# Nanobody mutations against a mycobacterial DUF3060 protein

The target is a DUF3060 domain-containing protein from Mycobacterium sp.

Target sequence: MQWSTPCRAVAAAAVAIAFASAAGAPSGHAKNGDTHITGEGVEETVDCNGATLLVDGTRNTVNALGTCWAVSVMGSGHTVVADNVIHDITVYGSNESVFFKNGDPVVWDRGRELGMTNRISHVGS

Starting nanobody, numbered sequentially along the chain: QVQLVESGGGLVQPRGSLRLSCAASGFIGSIIFTSWYRQAPGKEREMVSTIFARSGTTNYSDSVKGRFTISRDNAKNTVYLHMNSLKPEDTAVYYCNAFTFDGEPWGQGTQVTVSS

Computed backbone of the complex, before any changes:
Amino acid sequence: MQWSTPCRAVAAAAVAIAFASAAGAPSGHAKNGDTHITGEGVEETVDCNGATLLVDGTRNTVNALGTCWAVSVMGSGHTVVADNVIHDITVYGSNESVFFKNGDPVVWDRGRELGMTNRISHVGS
Amino acid sequence: QVQLVESGGGLVQPRGSLRLSCAASGFIGSIIFTSWYRQAPGKEREMVSTIFARSGTTNYSDSVKGRFTISRDNAKNTVYLHMNSLKPEDTAVYYCNAFTFDGEPWGQGTQVTVSS
Repeated sequence: MQWSTPCRAVAAAAVAIAFASAAGAPSGHAKNGDTHITGEGVEETVDCNGATLLVDGTRNTVNALGTCWAVSVMGSGHTVVADNVIHDITVYGSNESVFFKNGDPVVWDRGRELGMTNRISHVGS
Repeated sequence: QVQLVESGGGLVQPRGSLRLSCAASGFIGSIIFTSWYRQAPGKEREMVSTIFARSGTTNYSDSVKGRFTISRDNAKNTVYLHMNSLKPEDTAVYYCNAFTFDGEPWGQGTQVTVSS
């Protein structure tokens, strides 16, 4: 990370917008009750309330309380901790860590088909 | 492994204040976030507040928002719950909990009783 020199190659053109990510992109409940977490480095505690948690963007950390129907994780570098997942956990991205405490969801590591590495673990309490 | 020890519980009057402490020891670098839970007699354990290790972002349940504050002292490896404007319904055993890469340790709990 410290090796990336931000945008020195653009001194002549001033097109050095290397990070246009919106810090603090809204976490929010979708209109169908689902929770969407997007952005960069967002840390959030949510209650799934029986719906689906969707996480995208980069390096977000989510503490999902209550019961999630499903957990869907895209983007990269996310950490998701879920109390209870009923139906499925599907991971499409890379360097994702998904921990679930309860439930017996079907686990689908779709990122693995593209050679990506993810960790999806049932953790005890 | 991470070990957690709570302290600071007691008896307090309504509208009073109390500070709980959760001292962490062991491999504290593995902590992703630390939470306070509470359990009143005959009720399910419920989350009160969470603080994330990386940036110190905090979250609160609706029942305590505006009255309780979670904070941390990294030099002491201690997380605090500052409880203000206490109500009889805040009476419970308060538990410190951490979620780590290798497990979810719990403290033994500390009793808070709010009575007139």

All structures and binding outcomes here come from computational predictions, not measurements.

Trial 1. T50I and F52E, both in CDR2, are expected to reduce affinity sharply. The nanobody's Thr50 only grazes target Thr45 and Asn63, while its Phe52 rests against Glu43, Glu44 and Thr61. The variant has no reliable predicted pose. A likely problem is that glutamate replaces a broad ring with a negative charge beside two acidic target residues.

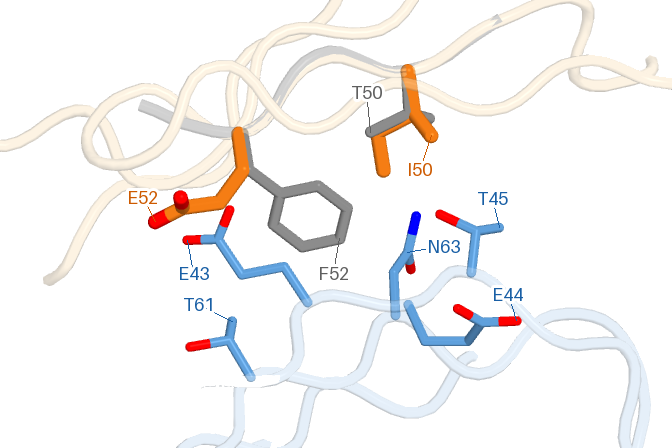
F52E and T50I overlaid on the parent pose near target Glu43, Glu44 and Thr61, with old side chains gray, new ones orange and target residues blue. Dashes in these pictures mark polar contacts in a single prediction; the text goes by what most predictions agree on, which may be fewer bonds.

Trial 2. Pairing F33R in CDR1 with F101E in CDR3 brings a large expected loss of affinity. In the parent sequence, Phe33 lies against target Asn63 and Val81, and Phe101 against the target's Phe99. The variant cannot be placed with confidence, plausibly because charged groups are poor partners for these largely nonpolar surfaces.

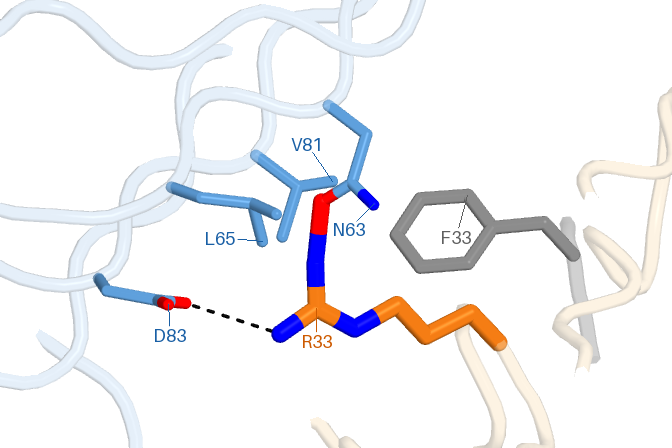
F33R with target Asn63, Leu65, Val81 and Asp83.

Trial 3. With F52I and R54K, affinity is expected to fall steeply, and no dependable pose emerges. The nanobody's Arg54 starts with a salt bridge to target Glu43 and hydrogen bonds to the backbone of Gly41 and Arg59. Lysine keeps the charge but has fewer hydrogen-bond donors, and isoleucine lacks the flat face of Phe52. Either could matter.

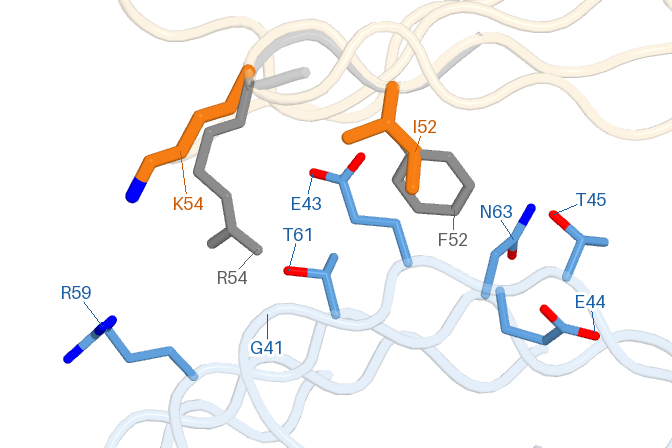
F52I and R54K overlaid on the parent pose near target Gly41, Glu43, Arg59 and Thr61.

Trial 4. A53G in CDR2 and F99I in CDR3 are expected to reduce affinity. Binder position 53 has no stable target contact either way. The nanobody's Phe99 spans target Val81, Phe99, Lys101 and Val123, but in the shifted pose isoleucine reaches only Val81. A short, branched side chain seems unable to cover this patch.

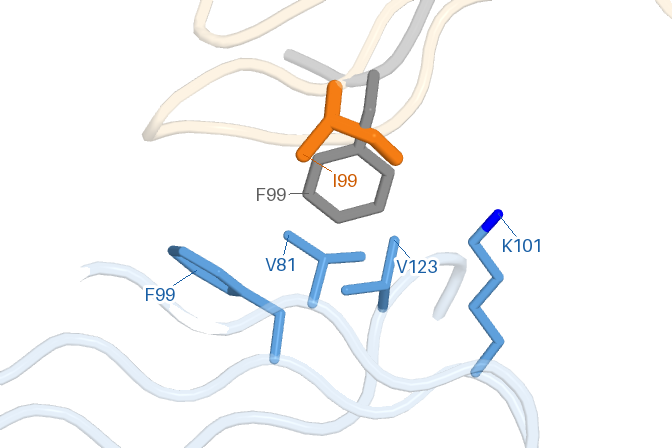
F99I with target Val81, Phe99, Lys101 and Val123.

Trial 5. The combination of S55D in CDR2 and F99L is expected to reduce affinity greatly. The binder's Ser55 hydrogen-bonds to target Glu43, which aspartate would tend to repel. Leucine may also lack the reach needed at binder position 99, though without a credible pose both explanations are tentative.

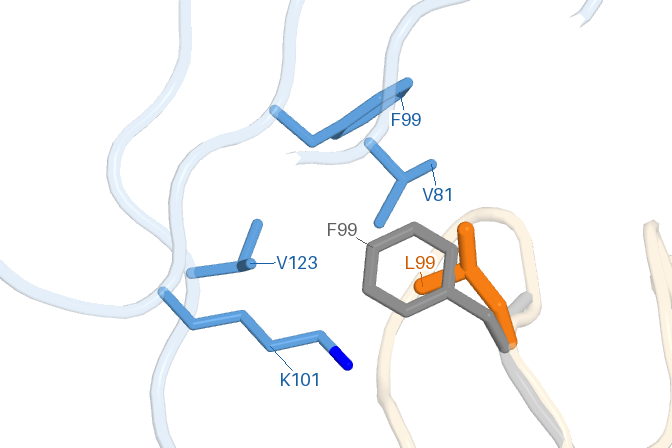
F99L overlaid on the parent pose beside target Val81, Phe99, Lys101 and Val123.

Trial 6. R54N together with F99L gives a large expected drop in affinity and no trustworthy pose. Asparagine cannot reproduce the salt bridge from the binder's Arg54 to target Glu43, and leucine again removes the ring facing target Val81 and Phe99. The two effects cannot be separated.

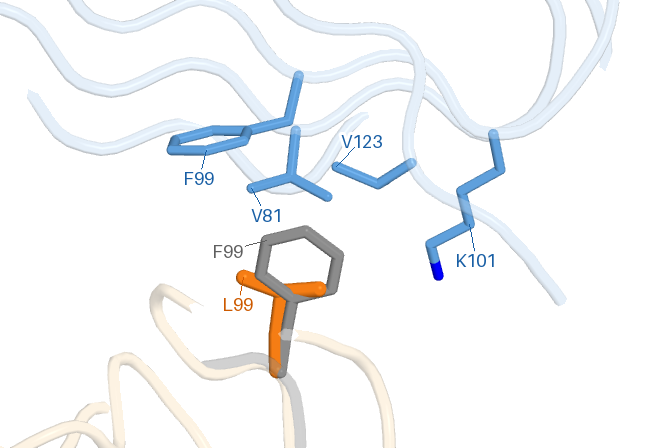
F99L, from the variant with R54N, overlaid on the parent pose near target Val81, Phe99 and Val123.

Trial 7. F52N and S55H are expected to leave affinity much lower. The complex is too uncertain to read, but asparagine would offer less surface than the binder's Phe52 to the target strands carrying Glu43 and Thr61. Histidine may also be poorly shaped to take over Ser55's hydrogen bond to target Glu43.

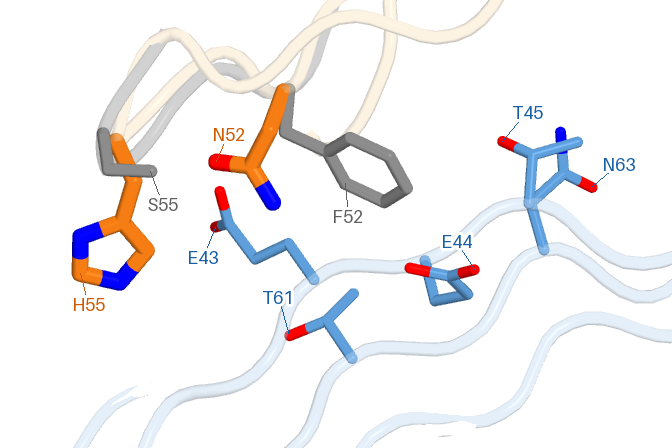
F52N and S55H overlaid on the parent pose near target Glu43, Glu44 and Thr61.

Trial 8. F99M and D102T, both in CDR3, are expected to enhance affinity, and this variant becomes the parent sequence. Methionine keeps the contacts with target Val81, Phe99 and Val123, giving up Lys101. Its long, flexible chain may fit where branched ones struggle. Binder position 102 has no lasting contact before or after, but could act indirectly. The pose shifts, and the binder's Ser55 loses its side-chain hydrogen bond to target Glu43.

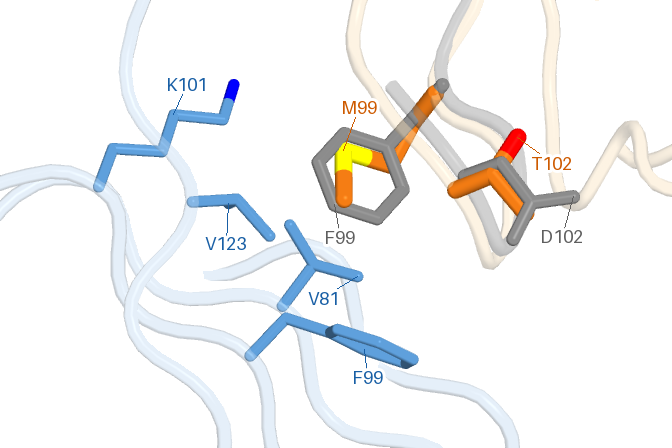
F99M and D102T with target Val81, Phe99, Lys101 and Val123.

Trial 9. Introducing M99L and F101L is expected to reduce affinity severely, leaving no reliable pose. The binder's Met99 and Phe101 both touch the target's Phe99. Leucine keeps both positions hydrophobic, so the result suggests that shape matters here as well as nonpolar character.

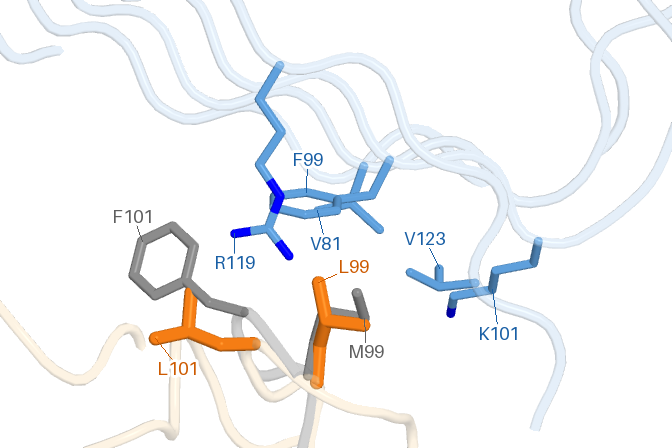
M99L and F101L with target Val81, Phe99, Arg119 and Val123.

Trial 10. For T57H and N59L in CDR2, the expectation is a major reduction in affinity. The nanobody's Thr57 and Asn59 hydrogen-bond to target Glu43 and Thr45, respectively. No convincing pose is found. Histidine may not fit where the small threonine sits, and leucine drops a polar contact, perhaps without enough new packing to compensate.

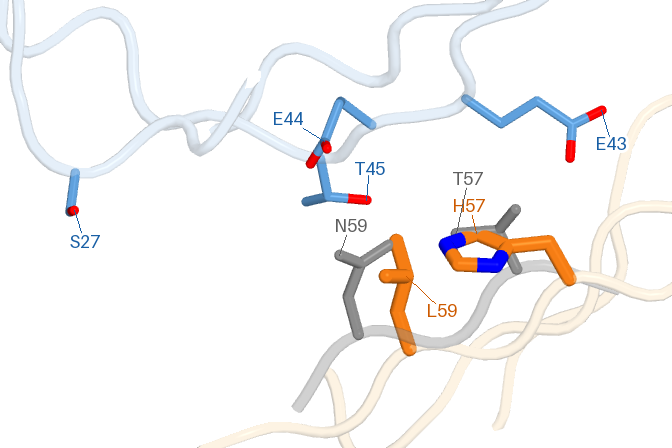
N59L and T57H with target Glu43, Glu44 and Thr45.

Trial 11. S55T with M99L is expected to reduce affinity heavily, and the pose is unresolved. The binder's Ser55 now bonds to target Glu43 through its backbone, which threonine could in principle also do. Suspicion falls on replacing Met99 against target Val81, Phe99 and Val123: every variant with leucine there has fared badly, though always alongside another mutation.

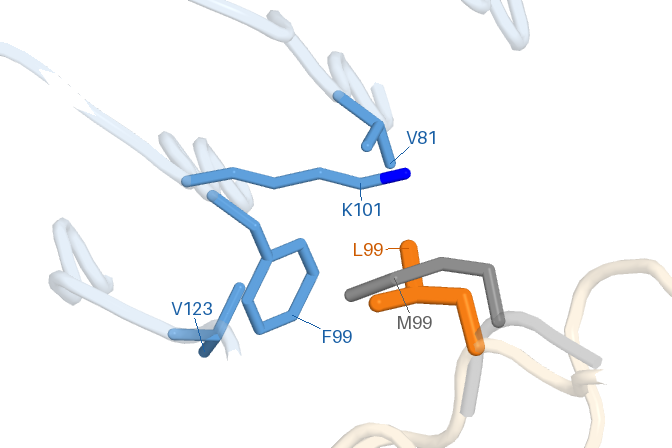
M99L with target Val81, Phe99, Lys101 and Val123.

Trial 12. Expected affinity drops substantially with F52W and R54K, and the variant has no clear pose. In the current parent sequence, Arg54 only brushes target Glu43, Arg59 and Thr61, whereas Phe52 still sits against Glu43, Glu44 and Thr61. Tryptophan may be too bulky there, although lysine could share the blame.

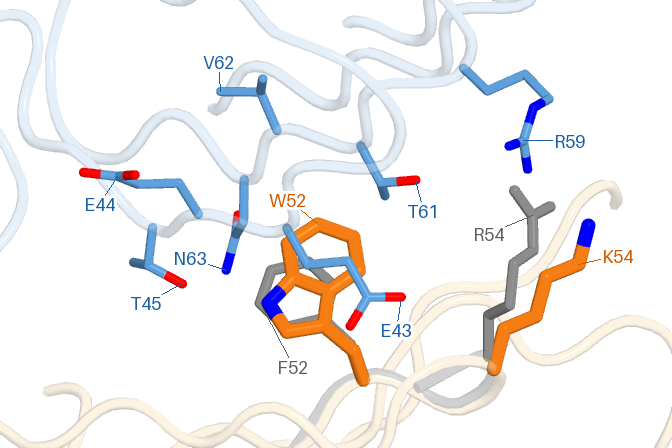
F52W and R54K overlaid on the parent pose near target Glu43, Glu44, Arg59 and Thr61.

Trial 13. T57E in CDR2 and E104W in CDR3 are expected to reduce affinity. Tryptophan trades the binder's salt bridge to target Lys101 for packing against Lys101, Gly124 and Ser125. Glutamate at 57 loses threonine's hydrogen bond to target Glu43 and hardly touches it, consistent with charge repulsion. The binder's Ser55 regains its bond to Glu43, but Asn59 loses its bond to target Thr45.

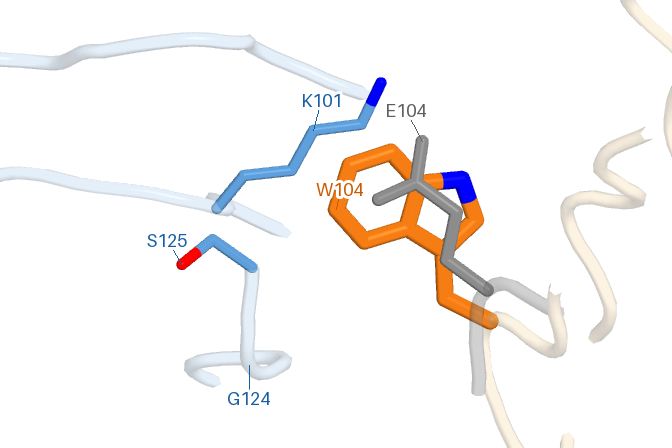
E104W with target Lys101, Gly124 and Ser125.

Trial 14. F33V and F101A carry a large expected affinity penalty. Valine keeps the contact with target Asn63 but loses Val81. Alanine preserves both the packing on target Phe99 and the backbone hydrogen bond to Arg119, so the loss of the Phe33 ring looks the likelier cause. The binder's Met99 also slips off target Phe99. New contacts from the binder's Ile32 to target Val81 and from its Glu104 backbone to Gly124 evidently do not compensate.

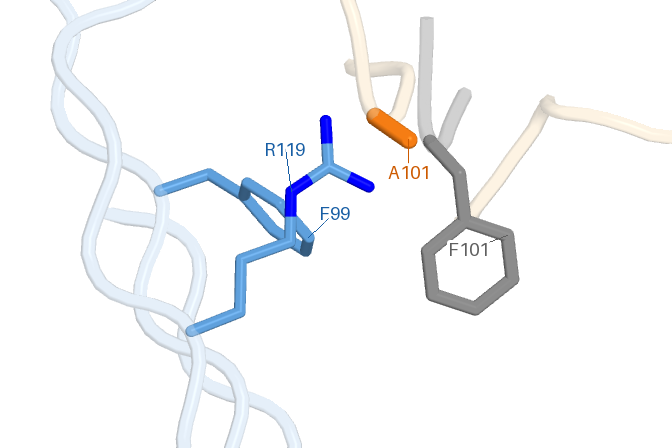
F101A with target Phe99 and Arg119.

Trial 15. S35A in CDR1 plus G56P in CDR2 is expected to reduce affinity drastically, with no confident placement on the target. Contacts explain little, since the binder's Ser35 makes no persistent ones and Gly56 just skims target Glu43. Proline could distort the turn between the binder's Ser55 and Thr57, both of which bond to Glu43.

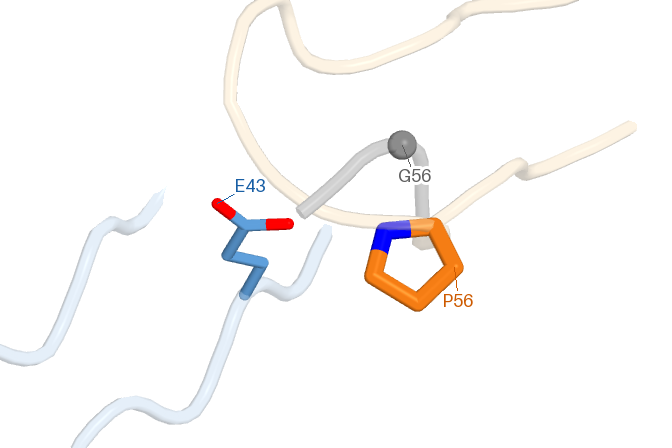
G56P overlaid on the parent pose beside target Glu43.

Trial 16. N59Y and F101P are expected to enhance affinity, and both enter the parent sequence. Tyrosine gives up asparagine's hydrogen bond to target Thr45, but still packs there and extends to Leu65, a suitable partner for an aromatic ring. Proline retains the contact with target Phe99 and the backbone hydrogen bond to Arg119, and may stiffen CDR3 in a useful shape. Neither mutation can be credited alone.

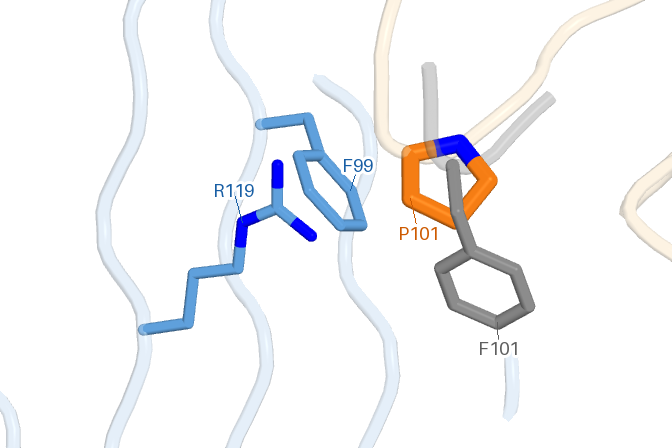
F101P with target Phe99 and Arg119.

Trial 17. Combining F33T with E104Q is expected to cut affinity sharply. Glutamine loses the salt bridge to target Lys101 but still touches it, packs against Ser125 and hydrogen-bonds with the backbone of Val123 and Gly124. The binder's Ile32, Phe52 and Met99 gain contacts with target Val81, Asn63 and Lys101, respectively. Threonine at 33, however, loses steady contact with the target altogether, which suggests that the Phe33 ring outweighs these gains.

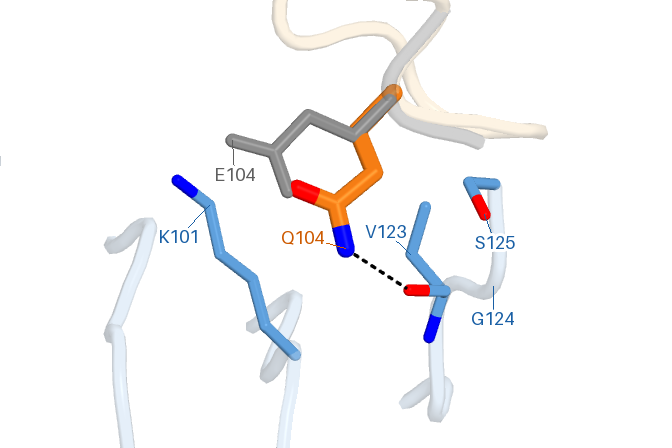
E104Q with target Lys101, Val123, Gly124 and Ser125, the parent nanobody overlaid on the new pose.

Trial 18. With S55K and E104S, affinity is expected to improve, and both are kept. Lysine preserves the backbone hydrogen bond to target Glu43, packs against Gly41 and Glu43, and hydrogen-bonds to the Gly41 backbone. Its charge plausibly suits this acidic stretch. Serine exchanges the salt bridge to target Lys101 for a backbone-to-backbone hydrogen bond with Gly124 and packing on Ser125, while the binder's Phe52 gains contact with target Asn63. Either mutation could drive the gain.

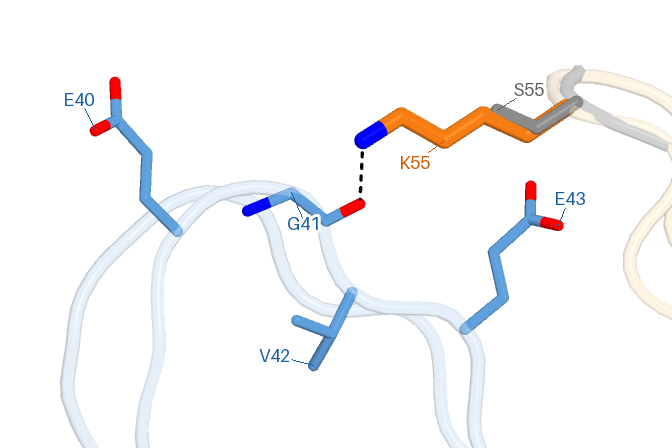
S55K with target Glu40, Gly41, Val42 and Glu43.

The best design overall carries S55K, N59Y, F99M, F101P, D102T and E104S. It has a confidently modelled interface and is expected to bind with much higher affinity than the starting nanobody.

Final sequence: QVQLVESGGGLVQPRGSLRLSCAASGFIGSIIFTSWYRQAPGKEREMVSTIFARKGTTYYSDSVKGRFTISRDNAKNTVYLHMNSLKPEDTAVYYCNAMTPTGSPWGQGTQVTVSS

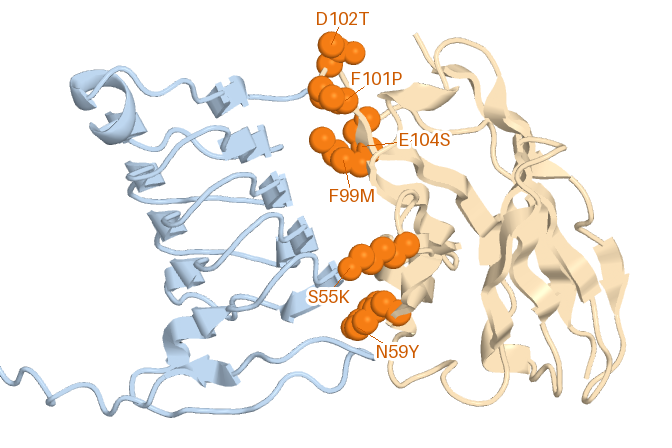
The final complex, with the target pale blue, the nanobody pale orange and side chains that differ from the start as orange spheres.

So what does this target want from a binder? Across its strands, the predictions favor aromatic rings: the binder's Phe33 against target Asn63 and Val81, Phe52 against Glu43, Glu44, Thr61 and Asn63, and Tyr59 against Thr45 and Leu65. The binder's Ile32 adds nonpolar contact with target Thr79 and Phe99, and framework Met47 with Leu65. For the patch of target Val81, Phe99 and Val123, they favor a long, flexible methionine at binder position 99, with a compact proline at 101 that leaves the backbone bond to target Arg119 intact.

Around target Gly41 and Glu43, the predictions favor hydrogen-bond donors, supplied by the binder's Lys55 and Thr57. Variants replacing the binder's Arg54 all fare poorly, but it ends up near the like charge of target Arg59, so its value is uncertain. At binder position 104, a small serine lying along target Gly124 and Ser125 works in the model, and the salt bridge to Lys101 appears dispensable.

The predictions argue against replacing the binder's Phe33 or Phe52, putting leucine or isoleucine at 99 or proline at 56, and placing acidic side chains near target Glu43. Because every trial changes two residues, these preferences are inferences, firmest where several trials agree.